# A nanobody against the strands of SecB

An arginine projects from a strand of the target, the preprotein translocase subunit SecB from Thermoproteaceae, and meets a pair of aspartates on the starting nanobody. All structures and binding effects described here are plausible predictions from computation, and none has been measured.

Target sequence: MSLAGIRFDYIHAERVASPPPNTPLQLQMNYQIEADRAVRRGNVLELPFALALTTNPNAVTLTIRGVAVIQGEVDPRNLPPHIAVPLMQMAMFEASLILRELGMPPPIYIQQGGGPQQQQQTRYF

Starting nanobody, 117 residues: QVQLQESGGGLVQPGGSLRLSCAASGFTLSDYDMRWYRQAPGEEREFVAFIMDNGRLTNYADSVKGRFTISRDNGKNTLYLQMNSLKPEDTAVYFCVAHRKGYKRSWGQGTQVTVSS

Folding the sequences together gives this model.
């Protein structure tokens, strides 16, 4: 089984404030794999997912509804890491391109866990 | 016509709580992602909270995380915002917004929240 790709079916991207000059943006992301909405088409599983992203300072909000295309047999309720990790990496990369199109600086770091300073910032997202 | 009506705003002291409601008519709320925004006089509109159509994904502005909770009751066709530990900087008009792929966003008229001693 392998991740053949992803597609974004719907993107809501909005500039909600002008960021202060020379202020790095922290990115907060939450996601949901929609196993209940998965569709099998032959040897391909189409697996919907949703991504919600905000920035700190609060400059941009972004939500994405996409589909992961997976070849082979897989349990959509229990994705193995070799599917789940690339899926999120591809989604984050595409999200960062959308932020650039909104005129936002590249994010300095992403809130996915880490050391004490990152843990403190994650608790406030 | 799709309509959203916010309620539950008012005057509250710092540290207090309010629960905002957003009632939908003319459409089925469970088909829509929902958001709360707020705007203070002379300020840009600010994102507050997001909830997915099935309620399984939420996201919050950092300034309200841990204090505010967005929720939905699709059986009552209503969106909620529970606001705890309110601060003077939370003073604003609060708007609910409904959005569905392929449709324009639908905005409510807003409800005033004032946090003052």
């Amino acid at each position: 089984m392998s991740l053949a790709g992803i597609r974004f079916d719907y993107i809501h991207a909005e500039r909600v404030a002008s960021p202060p000059p020379n202020t790095p943006l922290q990115l907060q992301m939450n996601y949901q794999i929609e196993a209940d909405r998965a569709v099998r088409r032959g040897n391909v599983l189409e697996l919907p997912f949703a991504l919600a992203l905000t920035t700190n300072p609060n400059a941009v909000t972004l939500t994405i509804r996409g589909v992961a295309v997976i070849q082979g047999e897989v349990d959509p309720r229990n994705l193995p890491p070799h599917i789940a990790v690339p899926l999120m990496q591809m989604a984050m990369f595409e999200a960062s391109l959308i932020l650039r199109e909104l005129g936002m600086p590249p994010p300095i770091y992403i809130q996915q866990g880490g050391g004490p300073q990152q843990q403190q910032q994650t608790r406030y997202f | 016509q799709v309509q959203l009506q916010e309620s539950g705003g008012g005057l509250v002291q710092p540290g207090g709580s309010l629960r905002l409601s957003c009632a939908a008519s003319g459409f089925t709320l469970s088909d829509y992602d929902m958001r709360w925004y707020r705007q203070a006089p002379g300020e840009e509109r600010e994102f507050v909270a997001f909830i997915m159509d099935n309620g399984r994904l939420t996201n919050y502005a950092d300034s309200v995380k841990g204090r505010f909770t967005i929720s939905r009751d699709n059986g009552k066709n209503t969106l909620y915002l529970q606001m705890n530990s309110l601060k003077p900087e939370d003073t604003a008009v609060y708007f609910c917004v409904a959005h569905r792929k392929g449709y324009k966003r639908s905005w409510g008229q807003g409800t005033q929240v004032t946090v003052s001693s």

Numbering runs sequentially along each chain and follows no antibody scheme. Each mutant carries swaps in the binder and is built on the incumbent, the best design so far.

## CDR2 and the surrounding contacts

In p.Asn54Gln/p.Thr58Ile/p.Arg105Lys, the outgoing Asn54 grazes target Glu34 and Arg37, and Thr58 makes a backbone hydrogen bond with target Asn30. Arg105 rests on target His12 and forms a salt bridge with target Glu14. How does this mutant stack up against the incumbent on predicted binding?

Behind it. No reliable pose emerges, and the loss cannot be assigned to any one swap.

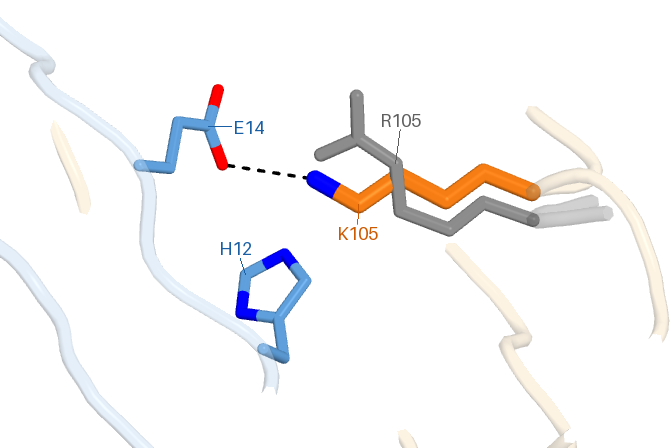
The p.Arg105Lys swap beside target His12 and Glu14, with the old side chain grey, the new one orange and target residues blue. In every panel, a dashed line is a polar contact in that particular model; the discussion ignores those that don't recur across predictions.

Next is p.Arg35Thr/p.Asp53Thr/p.Leu57Met. Binder Arg35 touches target His12 and hydrogen-bonds to target Thr63, while binder Asp53 bridges target Arg37 and Arg65. Binder Leu57 lies in a patch formed by target Asn30, Tyr31, Ala50, Leu51 and Ala52. Is the mutant worth synthesizing for tighter binding?

No, it is predicted to bind far worse, and its placement is uncertain. Threonine is too short to mimic arginine and lacks aspartate's charge, though methionine may also contribute.

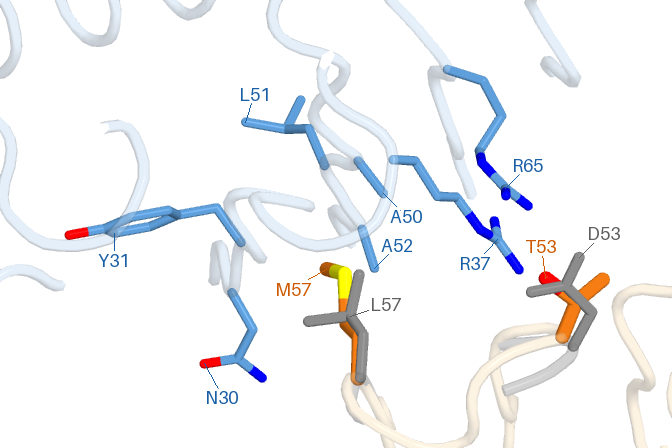
The p.Leu57Met and p.Asp53Thr swaps, overlaid on the earlier pose, with target Asn30, Arg37, Ala50 and Arg65.

The mutant p.Asp33Phe/p.Phe50Tyr/p.Arg105Lys changes Arg105 again. It also replaces Asp33, the other salt-bridge partner of target Arg65, and Phe50, which covers target Ala52 and Thr63. Is complex formation favoured or disfavoured?

Strongly disfavoured in the prediction, with no dependable pose. Losing an ion pair and crowding a hydroxyl into a hydrophobic contact are both possible causes.

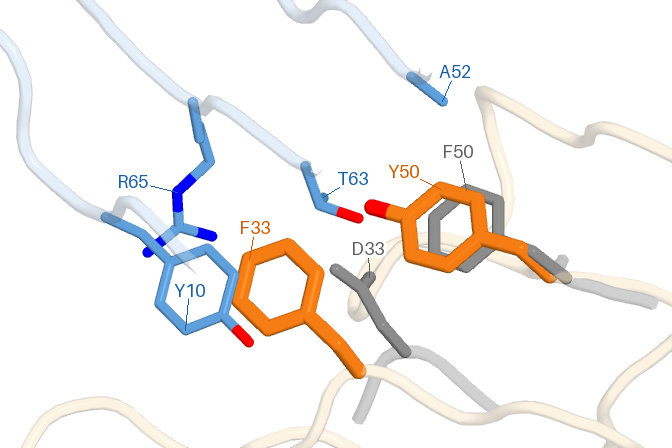
The p.Phe50Tyr and p.Asp33Phe swaps with target Tyr10, Ala52, Thr63 and Arg65.

Consider p.Arg56Gln/p.Asn59Asp/p.Lys101Pro. Binder Arg56 leans on target Gln32 and pairs with target Asp36. Binder Asn59 hydrogen-bonds to target Asn30 and the backbone of target Ala52, and binder Lys101 lies against target Asp9 and Tyr10. Where does the mutant stand against the incumbent?

Far behind on predicted binding, without a settled docking position. It removes positive charges near target aspartates and gives up an amide hydrogen-bond donor, and any of these could matter.

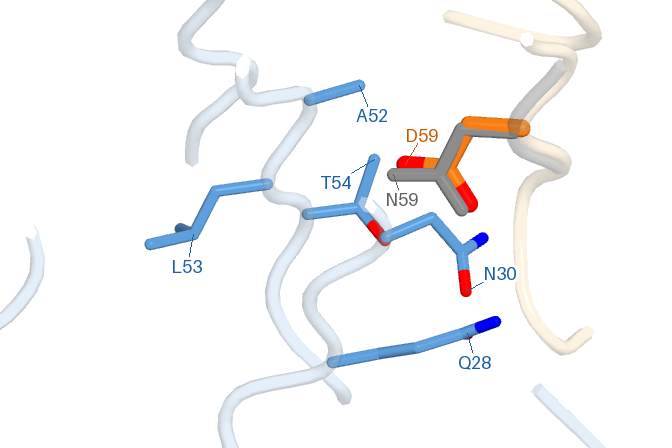
The p.Asn59Asp swap, overlaid on the earlier pose, with target Gln28, Asn30, Ala52 and Thr54.

The swap p.Leu57Ile replaces the leucine in the patch around target Tyr31 and Ala50 with its isomer. Is it worth making?

No, binding is expected to be much worse, and the complex cannot be modelled with confidence. Isoleucine is similarly hydrophobic but branches closer to the backbone, which suggests that this patch selects for shape.

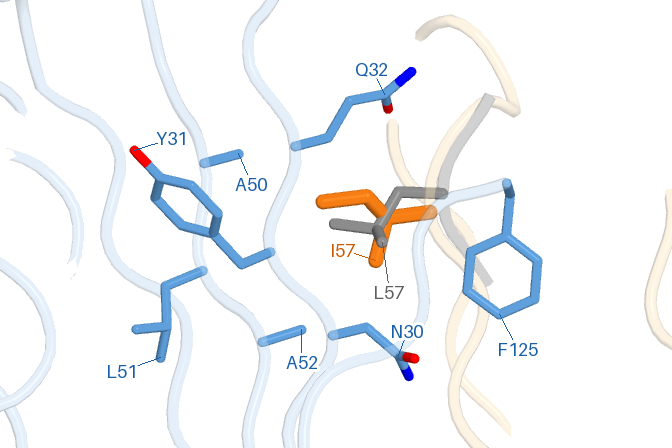
The p.Leu57Ile swap among target Asn30, Tyr31, Gln32, Ala50, Leu51 and Ala52.

## Where the CDR loops meet the target's strands

In p.Ser30Gly/p.Met52Gly/p.Arg105Glu, the outgoing Ser30 has no steady target contact, whereas Met52 presses against target Glu34, Ala50 and Arg65. Arg105 is the partner of target His12 and Glu14. Do these swaps favour or disfavour the complex?

They strongly favour it in the prediction, and all three pass into the new incumbent. Binder Gly30 makes no steady contact, Gly52 only brushes target Arg65, and Glu105 only brushes target His12. Elsewhere, binder Arg35 gains a hydrogen bond to target Thr61, and binder Glu46 gains one to target Asn58. Binder His99 loses its hold on target Tyr10, and binder Asp53 comes near the like charge of target Glu34. Removing bulk may let the nanobody settle differently, but no single swap can be credited.

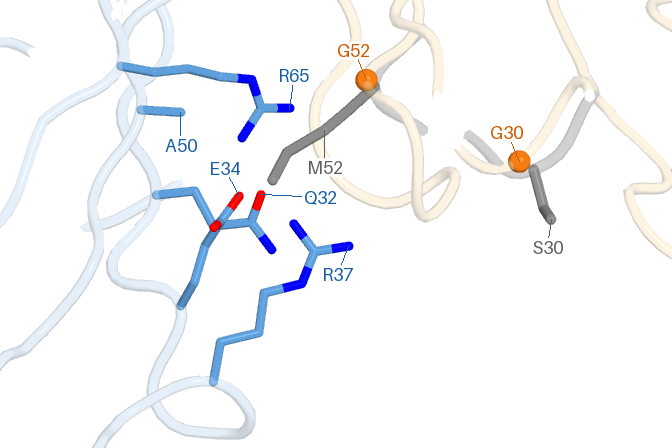
The p.Met52Gly and p.Ser30Gly swaps with target Glu34, Arg37, Ala50 and Arg65.

The swap p.Arg100Lys keeps the charge of a CDR3 residue that only skims target Tyr10. How does it compare with the incumbent?

Its predicted binding falls behind. Lysine skims the same tyrosine, while binder Asn59 loses a contact with target Thr54. The local contacts do not explain the decline.

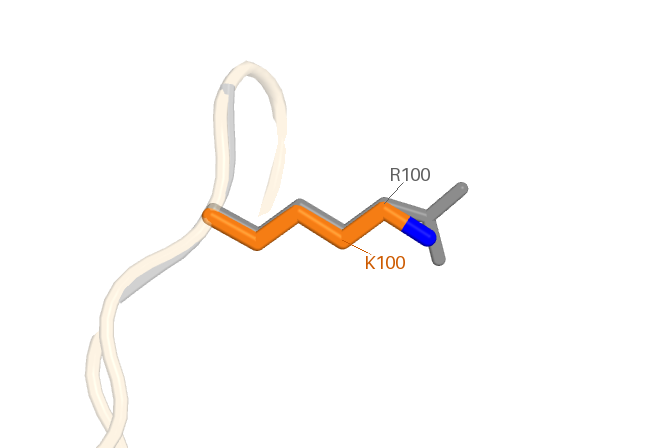
The p.Arg100Lys swap, with no target residue close enough to be drawn.

Take p.Phe50Tyr/p.Leu57Asn/p.His99Tyr. Binder Phe50 still covers target Ala52 and Thr63, and binder Leu57 fills its patch, which now includes target Gln32. Binder His99 lightly touches target Tyr10 and His12. Would this mutant repay synthesis?

No, it is predicted to bind far worse and finds no convincing pose. Asparagine puts a polar amide where leucine offers a hydrophobic tip, a plausible cost, although the new tyrosines may share the blame.

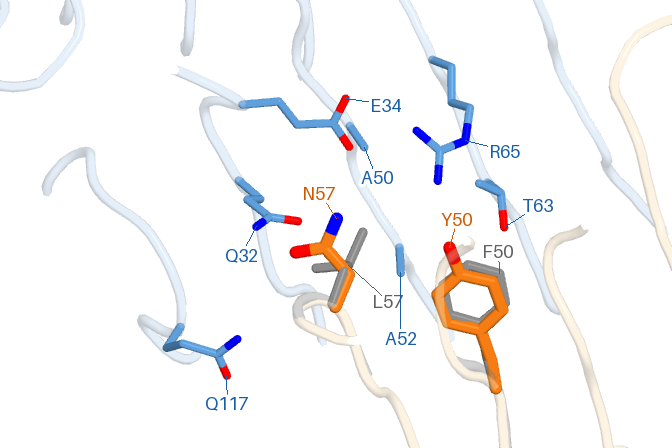
The p.Leu57Asn and p.Phe50Tyr swaps, overlaid on the earlier pose, with target Gln32, Ala50, Ala52 and Thr63.

On its own, p.Asp33Thr replaces the CDR1 aspartate that forms a salt bridge with target Arg65. Is association favoured or disfavoured?

Heavily disfavoured, by prediction, and the pose becomes uncertain. Neither threonine nor the earlier phenylalanine can supply a negative charge, so the ion pair is probably important.

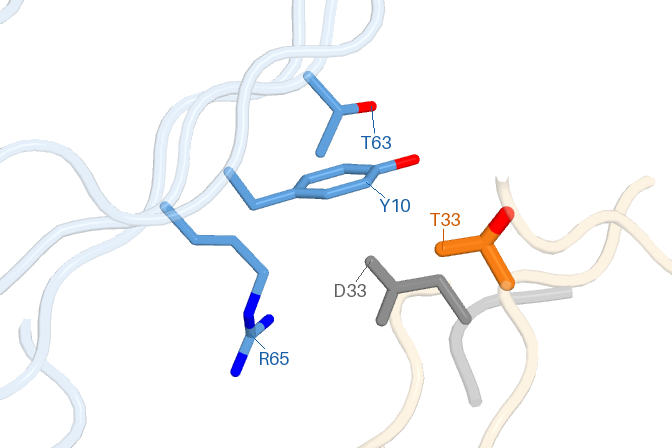
The p.Asp33Thr swap with target Tyr10, Thr63 and Arg65.

## The central patch and the CDR3 rim

In p.Asp53Glu/p.Leu57Asn/p.Asn59Ser, the outgoing Asp53 bridges target Arg37 and Arg65 while sitting near target Glu34. Leu57 occupies its patch, and Asn59 lies along target Ala52, Leu53 and Thr54, hydrogen-bonding to the backbone of the last. How does the mutant measure up to the incumbent?

It trails far behind in predicted binding, with no trustworthy pose. Glutamate keeps the charge but lengthens the reach, serine shortens it, and asparagine again displaces the leucine. Their effects cannot be separated.

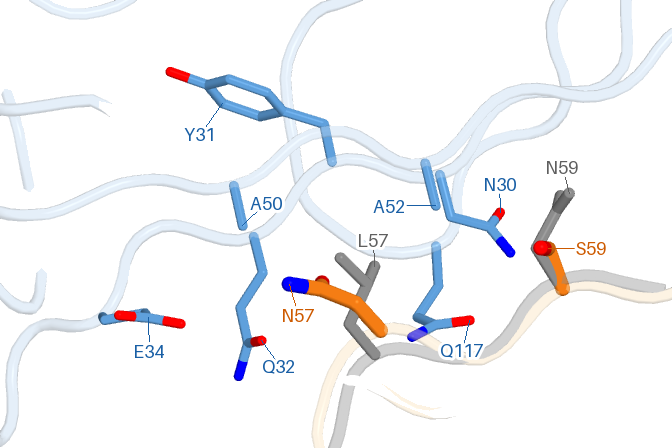
The p.Leu57Asn and p.Asn59Ser swaps, overlaid on the earlier pose, with target Asn30, Tyr31, Ala50 and Ala52.

The swap p.Leu57His puts a ring where leucine meets target residues 30 to 32 and 50 to 52. Is it a good candidate for tighter binding?

No, much weaker binding is predicted, and no clear placement results. A flat, polar ring probably fits poorly. Together with the isoleucine, methionine and asparagine mutants, this suggests a need for leucine's shape as well as its hydrophobicity.

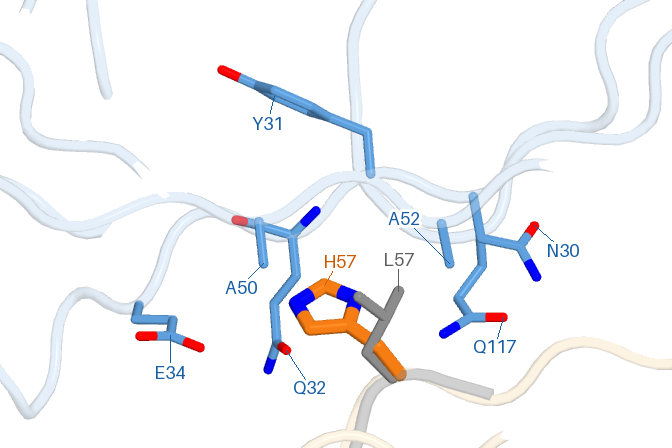
The p.Leu57His swap, overlaid on the earlier pose, with target Asn30, Tyr31, Gln32, Ala50 and Ala52.

With p.Lys101Glu, the charge is reversed on the side chain lying against target Asp9 and Tyr10. Does that help or hinder complex formation?

It is predicted to hinder it greatly, leaving the binding mode unresolved. Glutamate would likely repel target Asp9. Like the earlier proline, it also gives up lysine's long, positively tipped chain.

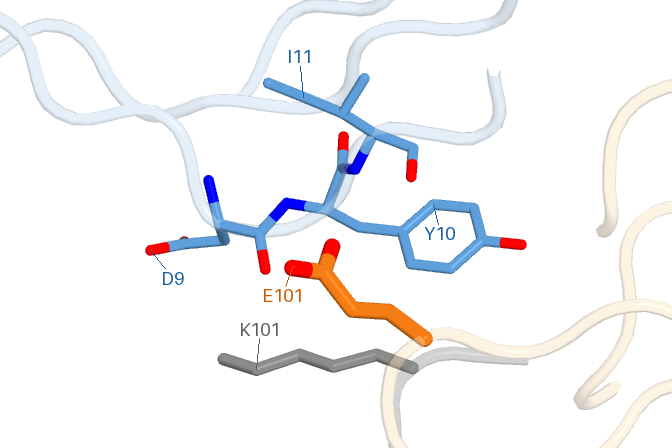
The p.Lys101Glu swap, overlaid on the earlier pose, with target Asp9, Tyr10 and Ile11.

## The CDR2 turn

Binder Asn54 makes only glancing contact with target Gln32, Glu34 and Arg37. How does p.Asn54Tyr stack up against the incumbent?

Far behind on computed binding, with no firm pose. A lightly engaged residue need not have spare room around it, and the ring may be too large for this turn.

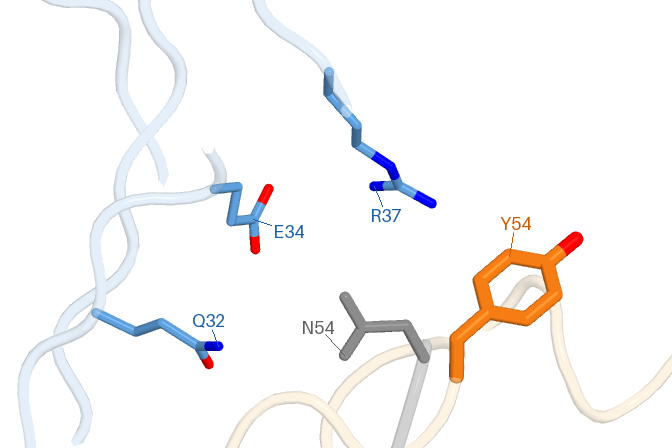
The p.Asn54Tyr swap with target Gln32, Glu34 and Arg37.

The swap p.Asn54Asp replaces that same loosely engaged amide with a carboxylate of nearly equal size. Is this one worth synthesizing?

Yes, probably: it is predicted to bind better and becomes the incumbent. Binder Asp54 hydrogen-bonds to target Gln32, despite the nearby like charges of target Glu34 and Asp36. Farther away, binder Arg45 gains a salt bridge with target Glu14, which binder Glu105 also approaches. The new bonds apparently outweigh the repulsion.

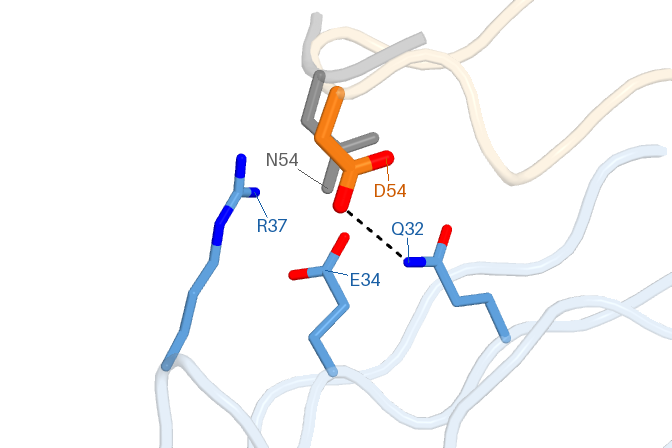
The p.Asn54Asp swap with target Gln32, Glu34 and Arg37.

The mutant p.Gly52Met/p.Asp54Asn/p.Tyr103Arg restores two starting residues and changes a third. Binder Gly52 brushes target Arg65, binder Asp54 bonds to target Gln32, and binder Tyr103 has no steady contact. Is the complex favoured or disfavoured?

Strongly disfavoured, according to the prediction. Binder Met52 reaches target Gln32, Glu34, Ala50 and Arg65, Asn54 merely grazes target Arg37, and Arg103 makes no steady contact. Binder Tyr37 gains a hydrogen bond to target His12, and binder His99 returns to target Tyr10. However, binder Arg35 lets go of target Thr61, and binder Phe47 loses its backbone hydrogen bond with target Asn58. Methionine may shift the seating, although the loss of Asp54 confounds that reading.

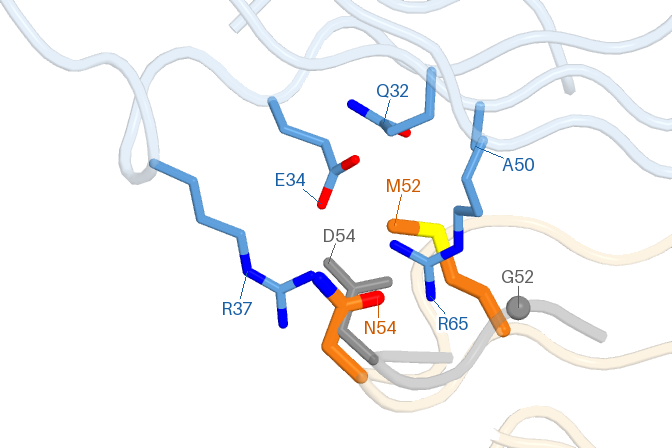
The p.Gly52Met and p.Asp54Asn swaps with target Gln32, Glu34, Ala50 and Arg65.

In p.Gly30Arg/p.Asp54Asn/p.Gly55Asp, neither outgoing glycine steadily touches the target, while Asp54 holds target Gln32. Where does this leave the mutant relative to the incumbent?

Well behind, with a large predicted loss and an undetermined pose. Besides giving up Asp54, it may strain the loops, since glycine allows backbone angles that other residues resist.

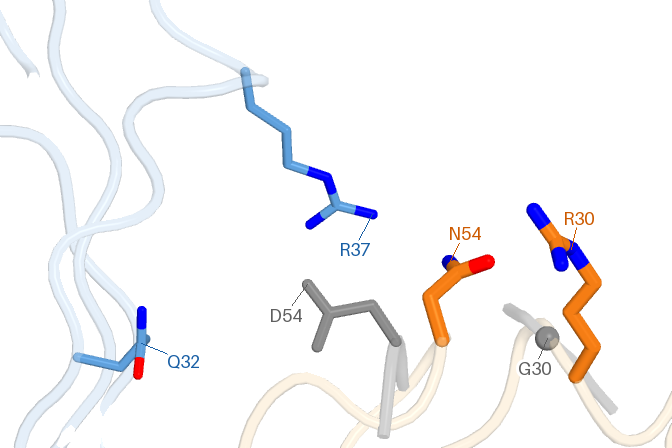
The p.Asp54Asn and p.Gly30Arg swaps with target Gln32 and Arg37.

The swap p.Asp54Trp puts an indole in place of the carboxylate that bonds to target Gln32 near target Glu34 and Asp36. Should it be made in pursuit of tighter binding?

No, it is expected to bind far worse and yields no credible pose. As with tyrosine, bulk is the likely problem, and the carboxylate is lost too.

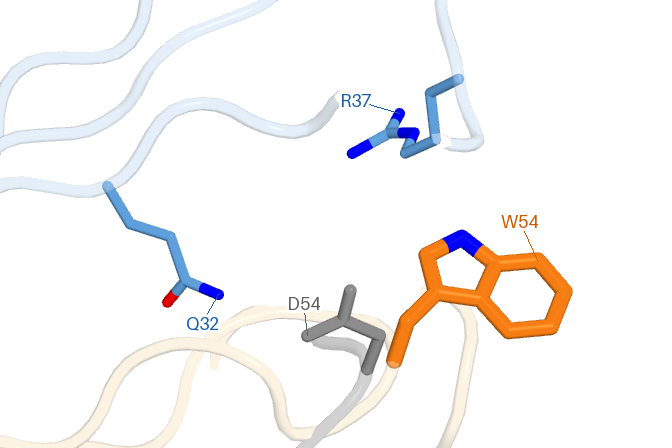
The p.Asp54Trp swap with target Gln32 and Arg37.

## What SecB wants from a binder

The best design overall is p.Ser30Gly/p.Met52Gly/p.Asn54Asp/p.Arg105Glu. It has a confidently modelled interface and is predicted to bind far better than the starting nanobody.

Its sequence: QVQLQESGGGLVQPGGSLRLSCAASGFTLGDYDMRWYRQAPGEEREFVAFIGDDGRLTNYADSVKGRFTISRDNGKNTLYLQMNSLKPEDTAVYFCVAHRKGYKESWGQGTQVTVSS

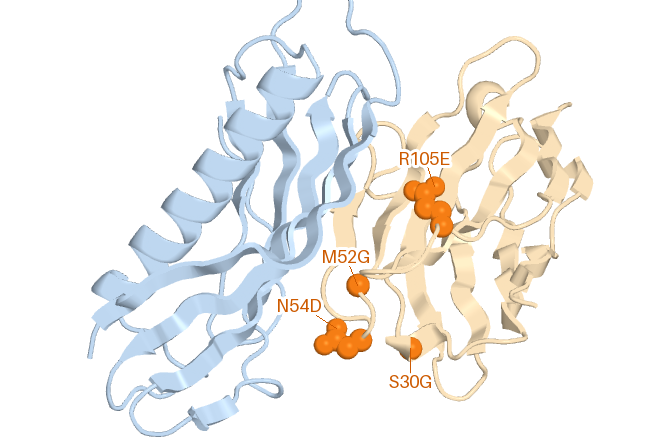
The whole final complex, with the target pale blue, the binder pale orange and side chains that differ from the start as orange spheres.

The predictions favour binder Leu57 in the patch between target residues 30 to 32 and 50 to 52, and binder Asp33 opposite target Arg65. They also favour a short carboxylate at binder position 54 for target Gln32, and Lys101 beside target Asp9 and Tyr10. Single swaps support each of these choices, and also favour keeping binder Arg100, for unclear reasons.

Other preferences rest on combined swaps or modelled contacts. Binder Asp53 pairs with target Arg37 and Arg65, and binder Arg56 with target Asp36. Binder Phe50 covers target Ala52 and Thr63, while binder Arg35, Thr58 and Asn59 hydrogen-bond to the target's strands. In the binder's framework, Tyr37 and Arg45 hold target Glu14, Glu46 and Phe47 hold target Asn58, and Asp62 holds target Gln28 and Asn56. Binder Gly30, Gly52 and Glu105 are favoured as a set.

The predictions argue against reshaping binder position 57 or making it polar, neutralizing position 33, placing an acid at 101, or putting a large ring at 54. Across this surface, they favour side chains that match in shape and charge, and extra contact alone is no guide to a better design.